The target is the FXSXX-COOH protein from Pseudonocardia.

Target sequence: MTGTPIPRAHDGVPVADITERLMAEFGAVVPLSEISAAVVRALRDLAGVPVGALPELVERLARQVLREAGGEG

Starting nanobody, numbered sequentially along the chain: QVQLVESGGGSVQAGGSLRLSCAASGTTSSVETFGWFRQAPGKEREGVAALLVRGSYAYYADSVKGRFTVSLDNAKNTVYLQMNSLKPEDTALYYCAANELLRPNFLSPERYSYWGQGTQVTVSA

The two are predicted to dock like this:
């Protein structure tokens, strides 16, 4: 749930699949809105990357953000 | 810990080419991003190129696009910067950098935790 639009040039990225995997990993402690926002932000931050390379990088960047936000220590 | 050692700098005439090497050692499998930076006397350090290891994708500063190419040899843990069509304004101390996290903006030096000592490139008119 974010105000950050997905860039048009990257419409083919499987955002739903990425979000589902991150929900399975973080969903017990991180709300869906924050998980979705991390994915959308990762798409913005990786501007210029071709759609063929984007899915792995977006998921890794979003996962990194969620790990940092979800640290409970 | 990641250690980085640059080599390949030198003097060339304008229009010439050089290839810089950056040998990485230590926990190199953890590196997500390599970067090349440069600093000319009296100027701030600036990003030249960055390589996202996963996806093998590179960002370049506008001033070097089409002339410089970054690449990675995973077997040797060595990052290269091929510099073609060199100009006097490319004269600088060139640094290799690495980070173990993805940290956009990838051409900003503050995003990098590990740095080499630099190799000098001098381009004469």
């Amino acid at each position: 749930m974010t105000g950050t639009p997905i860039p048009r040039a990257h419409d083919g990225v499987p955002v739903a699949d990425i979000t589902e995997r991150l929900m399975a990993e973080f969903g017990a402690v991180v709300p869906l809105s924050e998980i979705s926002a991390a994915v959308v932000r990762a798409l913005r931050d990786l501007a210029g990357v071709p759609v063929g390379a984007l899915p792995e990088l977006v998921e890794r960047l979003a996962r990194q953000v969620l790990r940092e936000a979800g640290g409970e220590g | 810990q990641v250690q980085l050692v640059e080599s390949g700098g030198g003097s060339v005439q304008a229009g010439g080419s050089l290839r810089l090497s950056c040998a990485a050692s230590g926990t190199t499998s953890s590196v997500e991003t390599f970067g090349w930076f440069r600093q000319a006397p009296g100027k701030e350090r600036e990003g030249v190129a960055a390589l996202l290891v996963r996806g093998s994708y590179a960002y370049y500063a506008d001033s070097v696009k089409g002339r410089f190419t970054v690449s990675l040899d995973n077997a040797k843990n060595t990052v290269y910067l091929q510099m073609n069509s060199l100009k006097p304004e490319d004269t600088a101390l060139y640094y290799c950098a690495a980070n173990e996290l993805l940290r956009p903006n990838f051409l900003s030096p503050e995003r990098y935790s590990y740095w080499g000592q630099g190799t000098q490139v001098t381009v004469s008119a």

All structures and binding outcomes here come from computer prediction, and none is a measurement.

## Round 1: Y57P

The binder's Tyr57, in CDR2, lies against the target loop at Gly48, Val49 and Pro50 and hydrogen-bonds to the Gly48 backbone. What does Y57P do?

Prediction: The variant ranks lower than the starting design and has no reliable pose. Proline lacks tyrosine's broad ring and hydroxyl, and it may also distort CDR2.

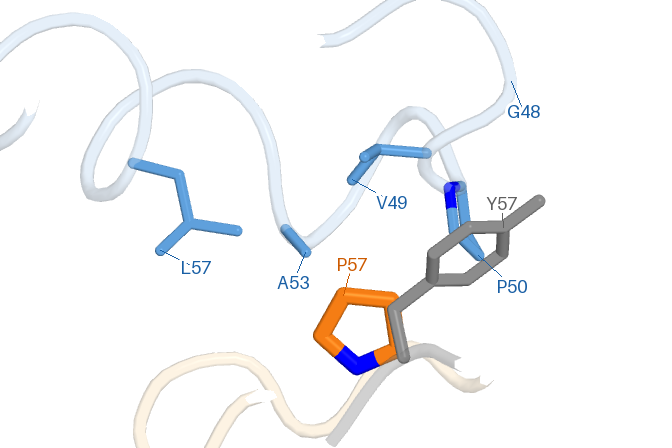
Y57P beside target Gly48, Val49 and Pro50, with the old side chain gray, the new one orange and target residues blue. The close-ups each come from a single predicted structure, whose polar contacts are dashed; a bond that most other predictions lack is treated as absent in the text.

## Round 2: Y59S and P104D

Tyr59 in CDR2 touches target Val49 and hydrogen-bonds to the Ala47 backbone, while Pro104 in CDR3 rests on target Asp45 and Leu61. How do Y59S and P104D fare together?

Prediction: The pair is very harmful, leaving the binder's placement uncertain. Serine may be too short to reach the loop, and aspartate may be repelled by target Asp45. Either could be responsible.

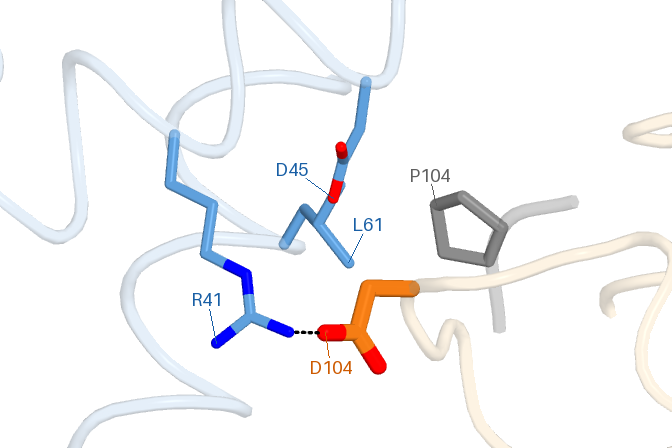
P104D with target Arg41, Asp45 and Leu61.

## Round 3: G55A

Gly55 in CDR2 only grazes target Ala53. What comes of adding a methyl group with G55A?

Prediction: The change is helpful, and this becomes the best design so far. Ala55 lightly touches target Val49, Ala53 and Leu57. It may fill a little nonpolar space or steady CDR2, since alanine is less flexible than glycine.

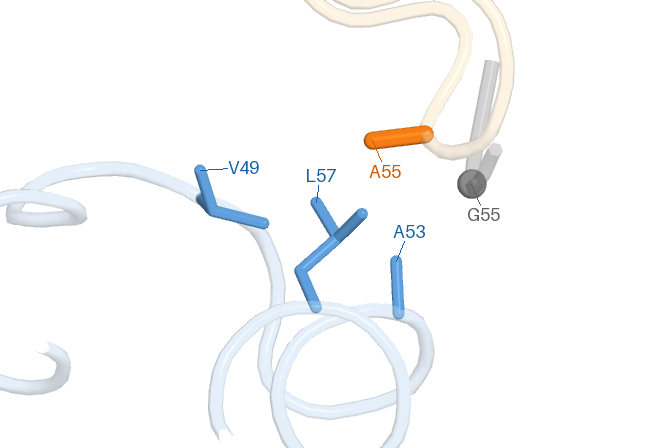
G55A with target Val49, Ala53 and Leu57.

## Round 4: R54Q and L101N

Arg54 in CDR2 forms a salt bridge with target Glu56 and lies against Leu57 and the like-charged Arg60. Leu101 in CDR3 leans on target Gln64. What happens with R54Q and L101N?

Prediction: Together they are expected to reduce affinity. Gln54 hydrogen-bonds to target Glu56 and Arg60, but Asn101 scarcely reaches Gln64, and the binder's Tyr57 and Leu102 lose hydrogen bonds. The new contacts apparently do not repay these losses and the missing salt bridge.

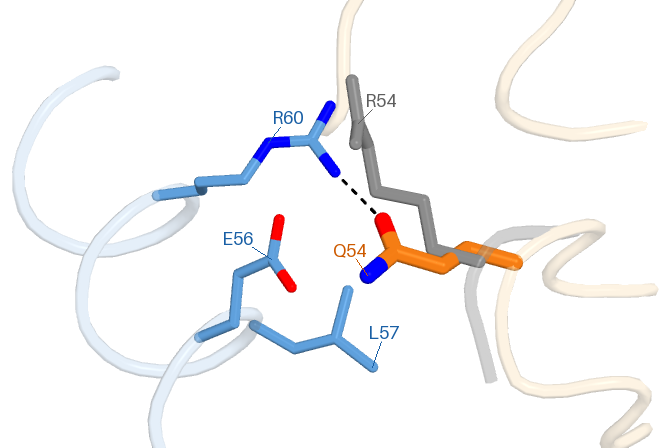
R54Q with target Glu56, Leu57 and Arg60.

## Round 5: L101R and R103F

Near the contact between Leu101 and target Gln64, the binder's Arg103 pairs with target Glu68. Where do L101R and R103F leave the design?

Prediction: It ranks much lower, with no dependable pose. Phenylalanine cannot form the salt bridge, and an arginine two positions away may not substitute, though the two effects cannot be separated.

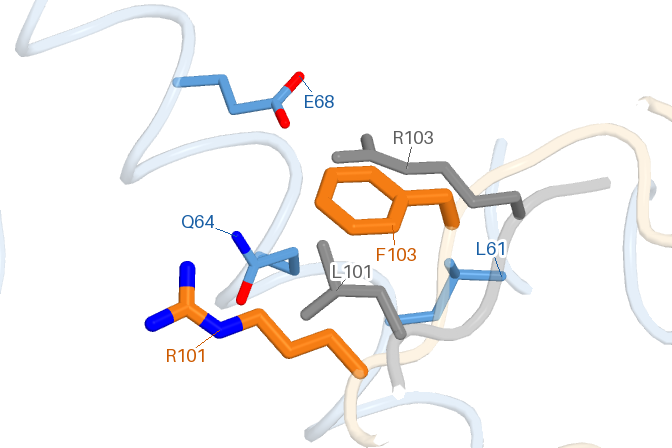
L101R and R103F with target Leu61, Gln64 and Glu68.

## Round 6: P104I

Pro104 sits against Asp45 and Leu61 on the target's helices. How does the larger, nonpolar side chain of P104I compare?

Prediction: The change is harmful. Ile104 keeps those contacts and adds target Arg41 and Val65, but the binder's Leu101 and Leu102 lose their contacts with Gln64, and Tyr57 leaves Pro50. Extra packing at one position seems to come at a cost elsewhere.

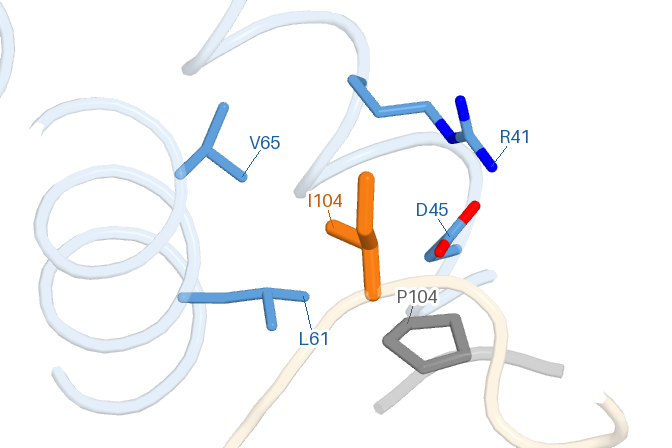
P104I with target Arg41, Asp45, Leu61 and Val65.

## Round 7: A55I and P104D

Ala55 brushes target Val49, Ala53 and Leu57, and Pro104 meets target Asp45 and Leu61. What follows from A55I with P104D?

Prediction: The pair is expected to reduce affinity sharply. The binder adopts a different pose, with Ile55 on target Leu57, Arg60 and Leu61, and Asp104 on Ala47. Crowding at 55 or charge repulsion at 104 could have displaced it.

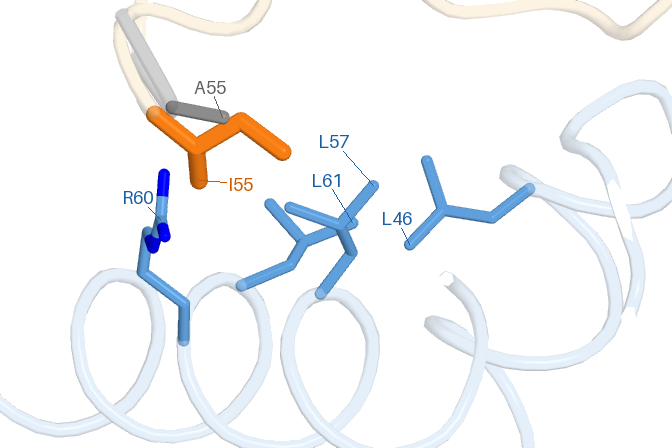
A55I with target Leu46, Leu57, Arg60 and Leu61, the earlier binder overlaid on the variant's pose.

## Round 8: L101A and R103H

Leu101 contacts target Gln64, and Arg103 forms a salt bridge with target Glu68. What is the effect of shortening both with L101A and R103H?

Prediction: The variant falls far below the best design so far. Ala101 makes no lasting contact, while His103 touches Gln64 and hydrogen-bonds to Glu68. The binder's Leu102 also loses its backbone hydrogen bond to Gln64. A looser hold on this helix is a plausible cause.

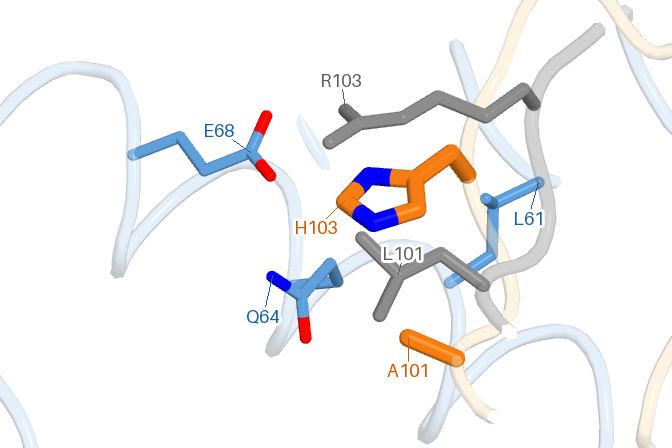
L101A and R103H with target Leu61, Gln64 and Glu68.

## Round 9: Y57K

Tyr57 covers the target loop from Gly48 to Pro50. How does the long, flexible, charged side chain of Y57K do there?

Prediction: It ranks lower. Lys57 touches target Val49 and hydrogen-bonds to the Ala47 backbone, a bond the binder's Tyr59 loses. Contact with Gly48 and Pro50 is gone, suggesting that a thin chain covers this uncharged loop less well than a ring.

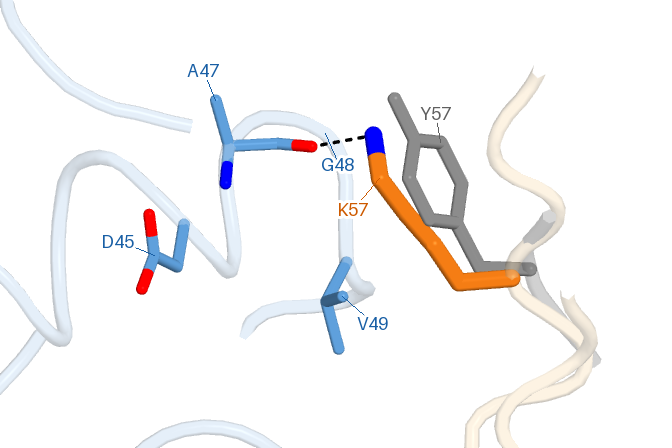
Y57K with target Asp45, Ala47, Gly48 and Val49, the earlier binder overlaid on the variant's pose.

## Round 10: E100T and P104R

Glu100 in CDR3 has no consistent contact with the target, whereas Pro104 rests on target Asp45 and Leu61. What do E100T and P104R bring?

Prediction: The pair is expected to enhance affinity, and it joins G55A in the best design so far. Arg104 forms a salt bridge with target Asp45 and lies along Leu61, Val65 and Arg41, despite sharing the last one's charge. The binder's Tyr59 gains contacts with Asp45 and Leu46, though Leu102 loses its hydrogen bond to Gln64.

The salt bridge is an appealing explanation. Still, Thr100 could contribute without touching the target, and this round cannot divide the credit.

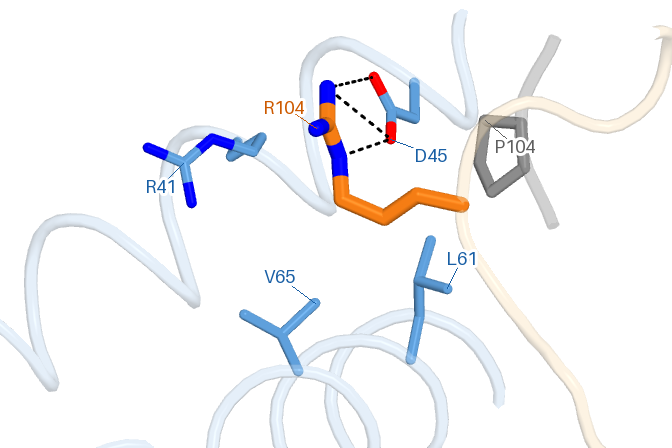
P104R with target Arg41, Asp45, Leu61 and Val65.

## Round 11: A55V and L102I

Ala55 lightly meets target Val49, Ala53 and Leu57, while Leu102 in CDR3 nestles against target Leu57, Arg60 and Leu61. What happens when A55V and L102I keep both positions nonpolar?

Prediction: The combination is strongly harmful, and no trustworthy pose emerges. Both new side chains branch next to the backbone, which might spoil a close fit at either site.

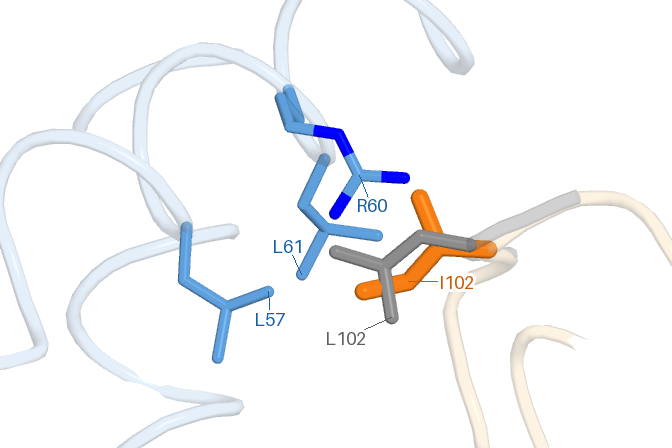
L102I with target Leu57, Arg60 and Leu61.

## Round 12: R54N

Arg54 pairs with target Glu56 and lies along Leu57 and the positive Arg60. What does the neutral residue of R54N do?

Prediction: The design ranks lower. Asn54 loses the salt bridge and only skims Leu57 and Arg60. Glutamine also lacked that bridge in round 4, so arginine's reach and charge seem worth the nearby like charge.

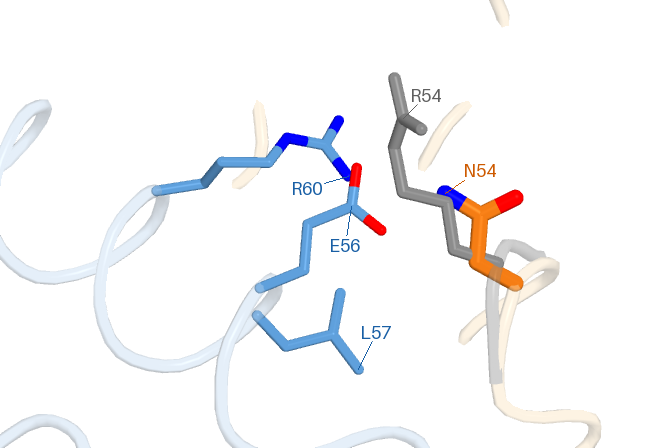
R54N with target Glu56, Leu57 and Arg60.

## Round 13: L101V

Leu101's partner on the target is Gln64. How does the shorter side chain of L101V compare?

Prediction: The change is harmless but brings no gain, so leucine stays. Val101 still rests on Gln64, although the binder's Leu102 loses contact with target Arg60. A moderately sized nonpolar group appears sufficient here.

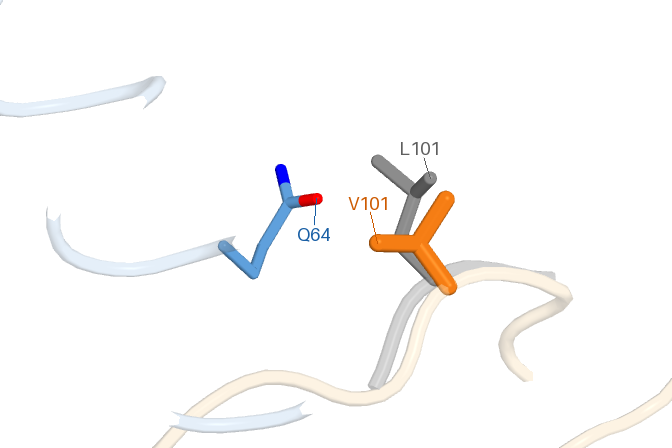
L101V with target Gln64.

## Round 14: R104M and F106P

Arg104 forms a salt bridge with target Asp45, and Phe106, also in CDR3, sits on target Leu46. What results from R104M with F106P?

Prediction: Affinity is expected to drop steeply. Met104 keeps arginine's neighbors without the salt bridge, and Pro106 merely grazes Asp45. The binder's Tyr59 also lets go of target Leu46 and Ala47. Losing the charge, the ring or both may have loosened this side of the interface.

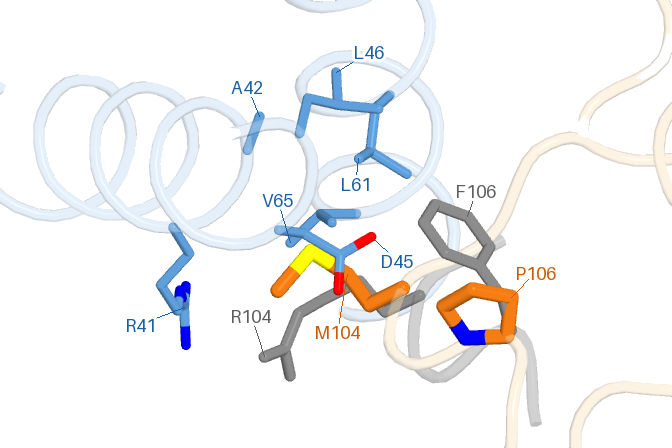
R104M and F106P with target Arg41, Asp45, Leu46, Leu61 and Val65.

## Round 15: F106S

Phe106 presses its ring against target Leu46. What does F106S do on its own?

Prediction: The variant ranks far lower and cannot be placed with confidence. A small polar serine probably leaves Leu46 uncovered, suggesting that this nonpolar contact matters a great deal.

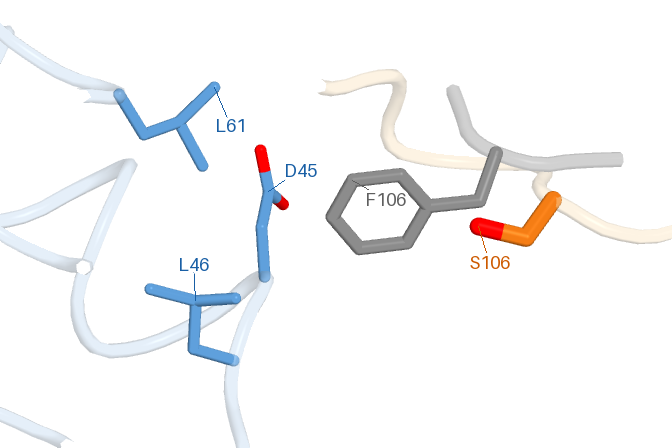
F106S with target Asp45, Leu46 and Leu61.

## Round 16: Y57M

Tyr57 spans target Gly48, Val49 and Pro50 and hydrogen-bonds to the Gly48 backbone. How does the nonpolar chain of Y57M fare?

Prediction: It is very harmful, with no settled pose. Like proline and lysine, methionine lacks the flat ring and hydroxyl, so nonpolar character alone seems insufficient.

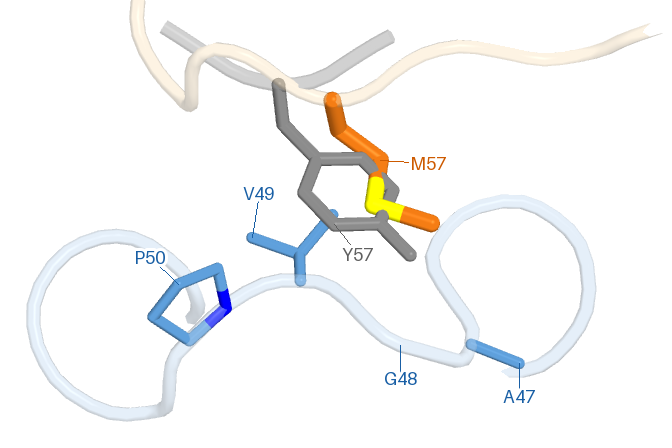
Y57M with target Ala47, Gly48, Val49 and Pro50.

## Round 17: R104T

Arg104 pairs with target Asp45 but also sits close to the positive Arg41. What is the balance for R104T?

Prediction: The change is expected to reduce affinity. Thr104 hydrogen-bonds to target Arg41 and touches Asp45 and Leu61, but loses the salt bridge and the contact with Val65. With Thr100 unchanged, this supports a role for arginine itself, probably through its charge and length.

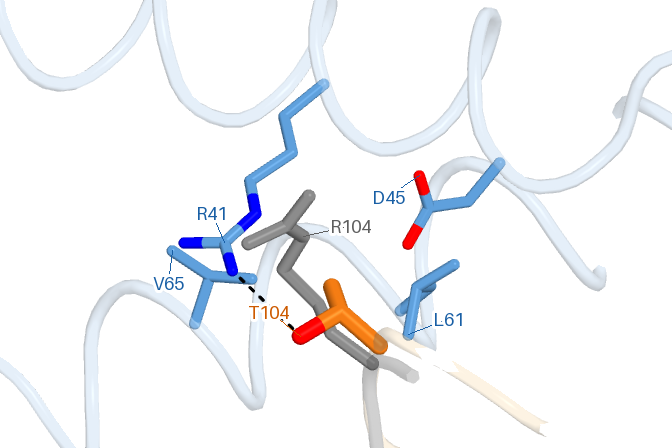
R104T with target Arg41, Asp45, Leu61 and Val65.

## Round 18: Y57K

Tyr57 still covers target Gly48 to Pro50, now in a binder carrying Thr100 and Arg104. What does Y57K do in this setting?

Prediction: It again ranks lower. Lys57 touches Gly48 and Val49 but misses Pro50 and the hydrogen bond, and the binder's Tyr59 loses target Leu46. The preference for tyrosine appears to hold in both backgrounds.

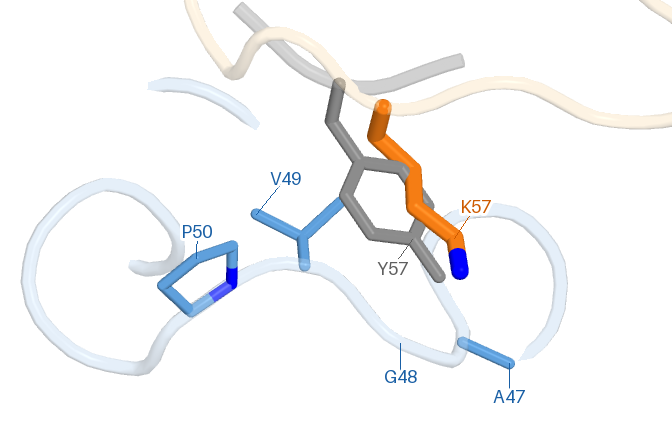
Y57K with target Ala47, Gly48, Val49 and Pro50.

## Round 19: E32R and F106L

Glu32 in CDR1 forms a salt bridge with target Arg60, and Phe106 contacts target Leu46. How do E32R and F106L turn out?

Prediction: The pair ranks much lower and yields no convincing pose. Arginine would face a like charge at Arg60, and leucine may cover Leu46 less fully than a ring. Neither can be blamed alone.

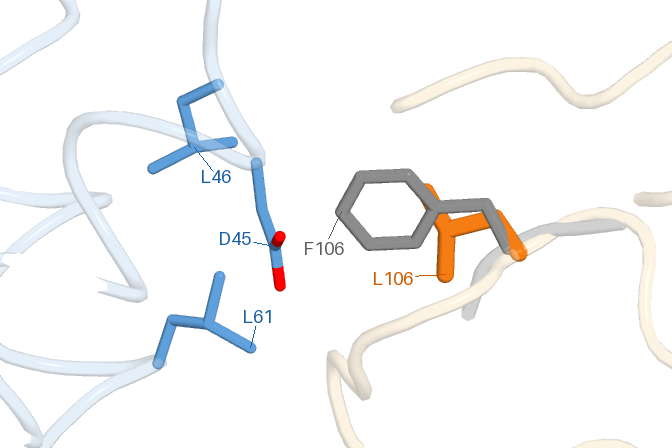
F106L with target Asp45, Leu46 and Leu61, the variant overlaid on the earlier design's pose.

## What the target favors

The best design overall comes from round 10 and carries G55A, E100T and P104R. It ranks far above the start, with moderate confidence in its predicted interface.

Its sequence: QVQLVESGGGSVQAGGSLRLSCAASGTTSSVETFGWFRQAPGKEREGVAALLVRASYAYYADSVKGRFTVSLDNAKNTVYLQMNSLKPEDTALYYCAANTLLRRNFLSPERYSYWGQGTQVTVSA

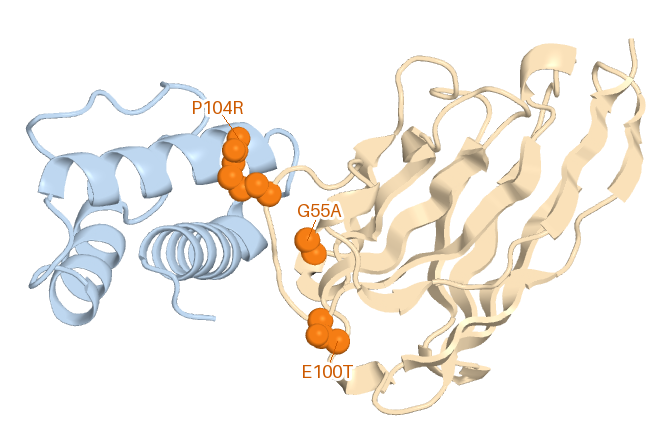
The whole final complex, with the target pale blue, the binder pale orange and the side chains that differ from the start as orange spheres.

The predictions favor aromatic side chains on and beside the target's loop: binder Tyr57 over Gly48 to Pro50, Phe106 on Leu46, and Tyr59 hydrogen-bonding to the backbone from Asp45 to Ala47. Single changes support Tyr57 and Phe106, while Tyr59 was changed only in a pair.

Along the target's helices, they favor complementary charges: binder Arg54 for Glu56, Arg104 for Asp45, Arg103 and Arg111 for Glu68, and Glu32 for Arg60. The evidence is most direct at 54 and 104, and Arg111 is untested. Between these, binder Leu102 covers target Leu57, Arg60 and Leu61, leucine or valine serves at 101, and alanine is preferred to glycine at 55.

The predictions argue against removing the rings at 57 and 106 or trading the salt bridges for neutral contacts. Aspartate at 104 and branched residues at 55 also look risky, though they appear only in paired changes. Extra contacts alone are a poor guide, as Ile104 touches more of the target than proline and still ranks lower.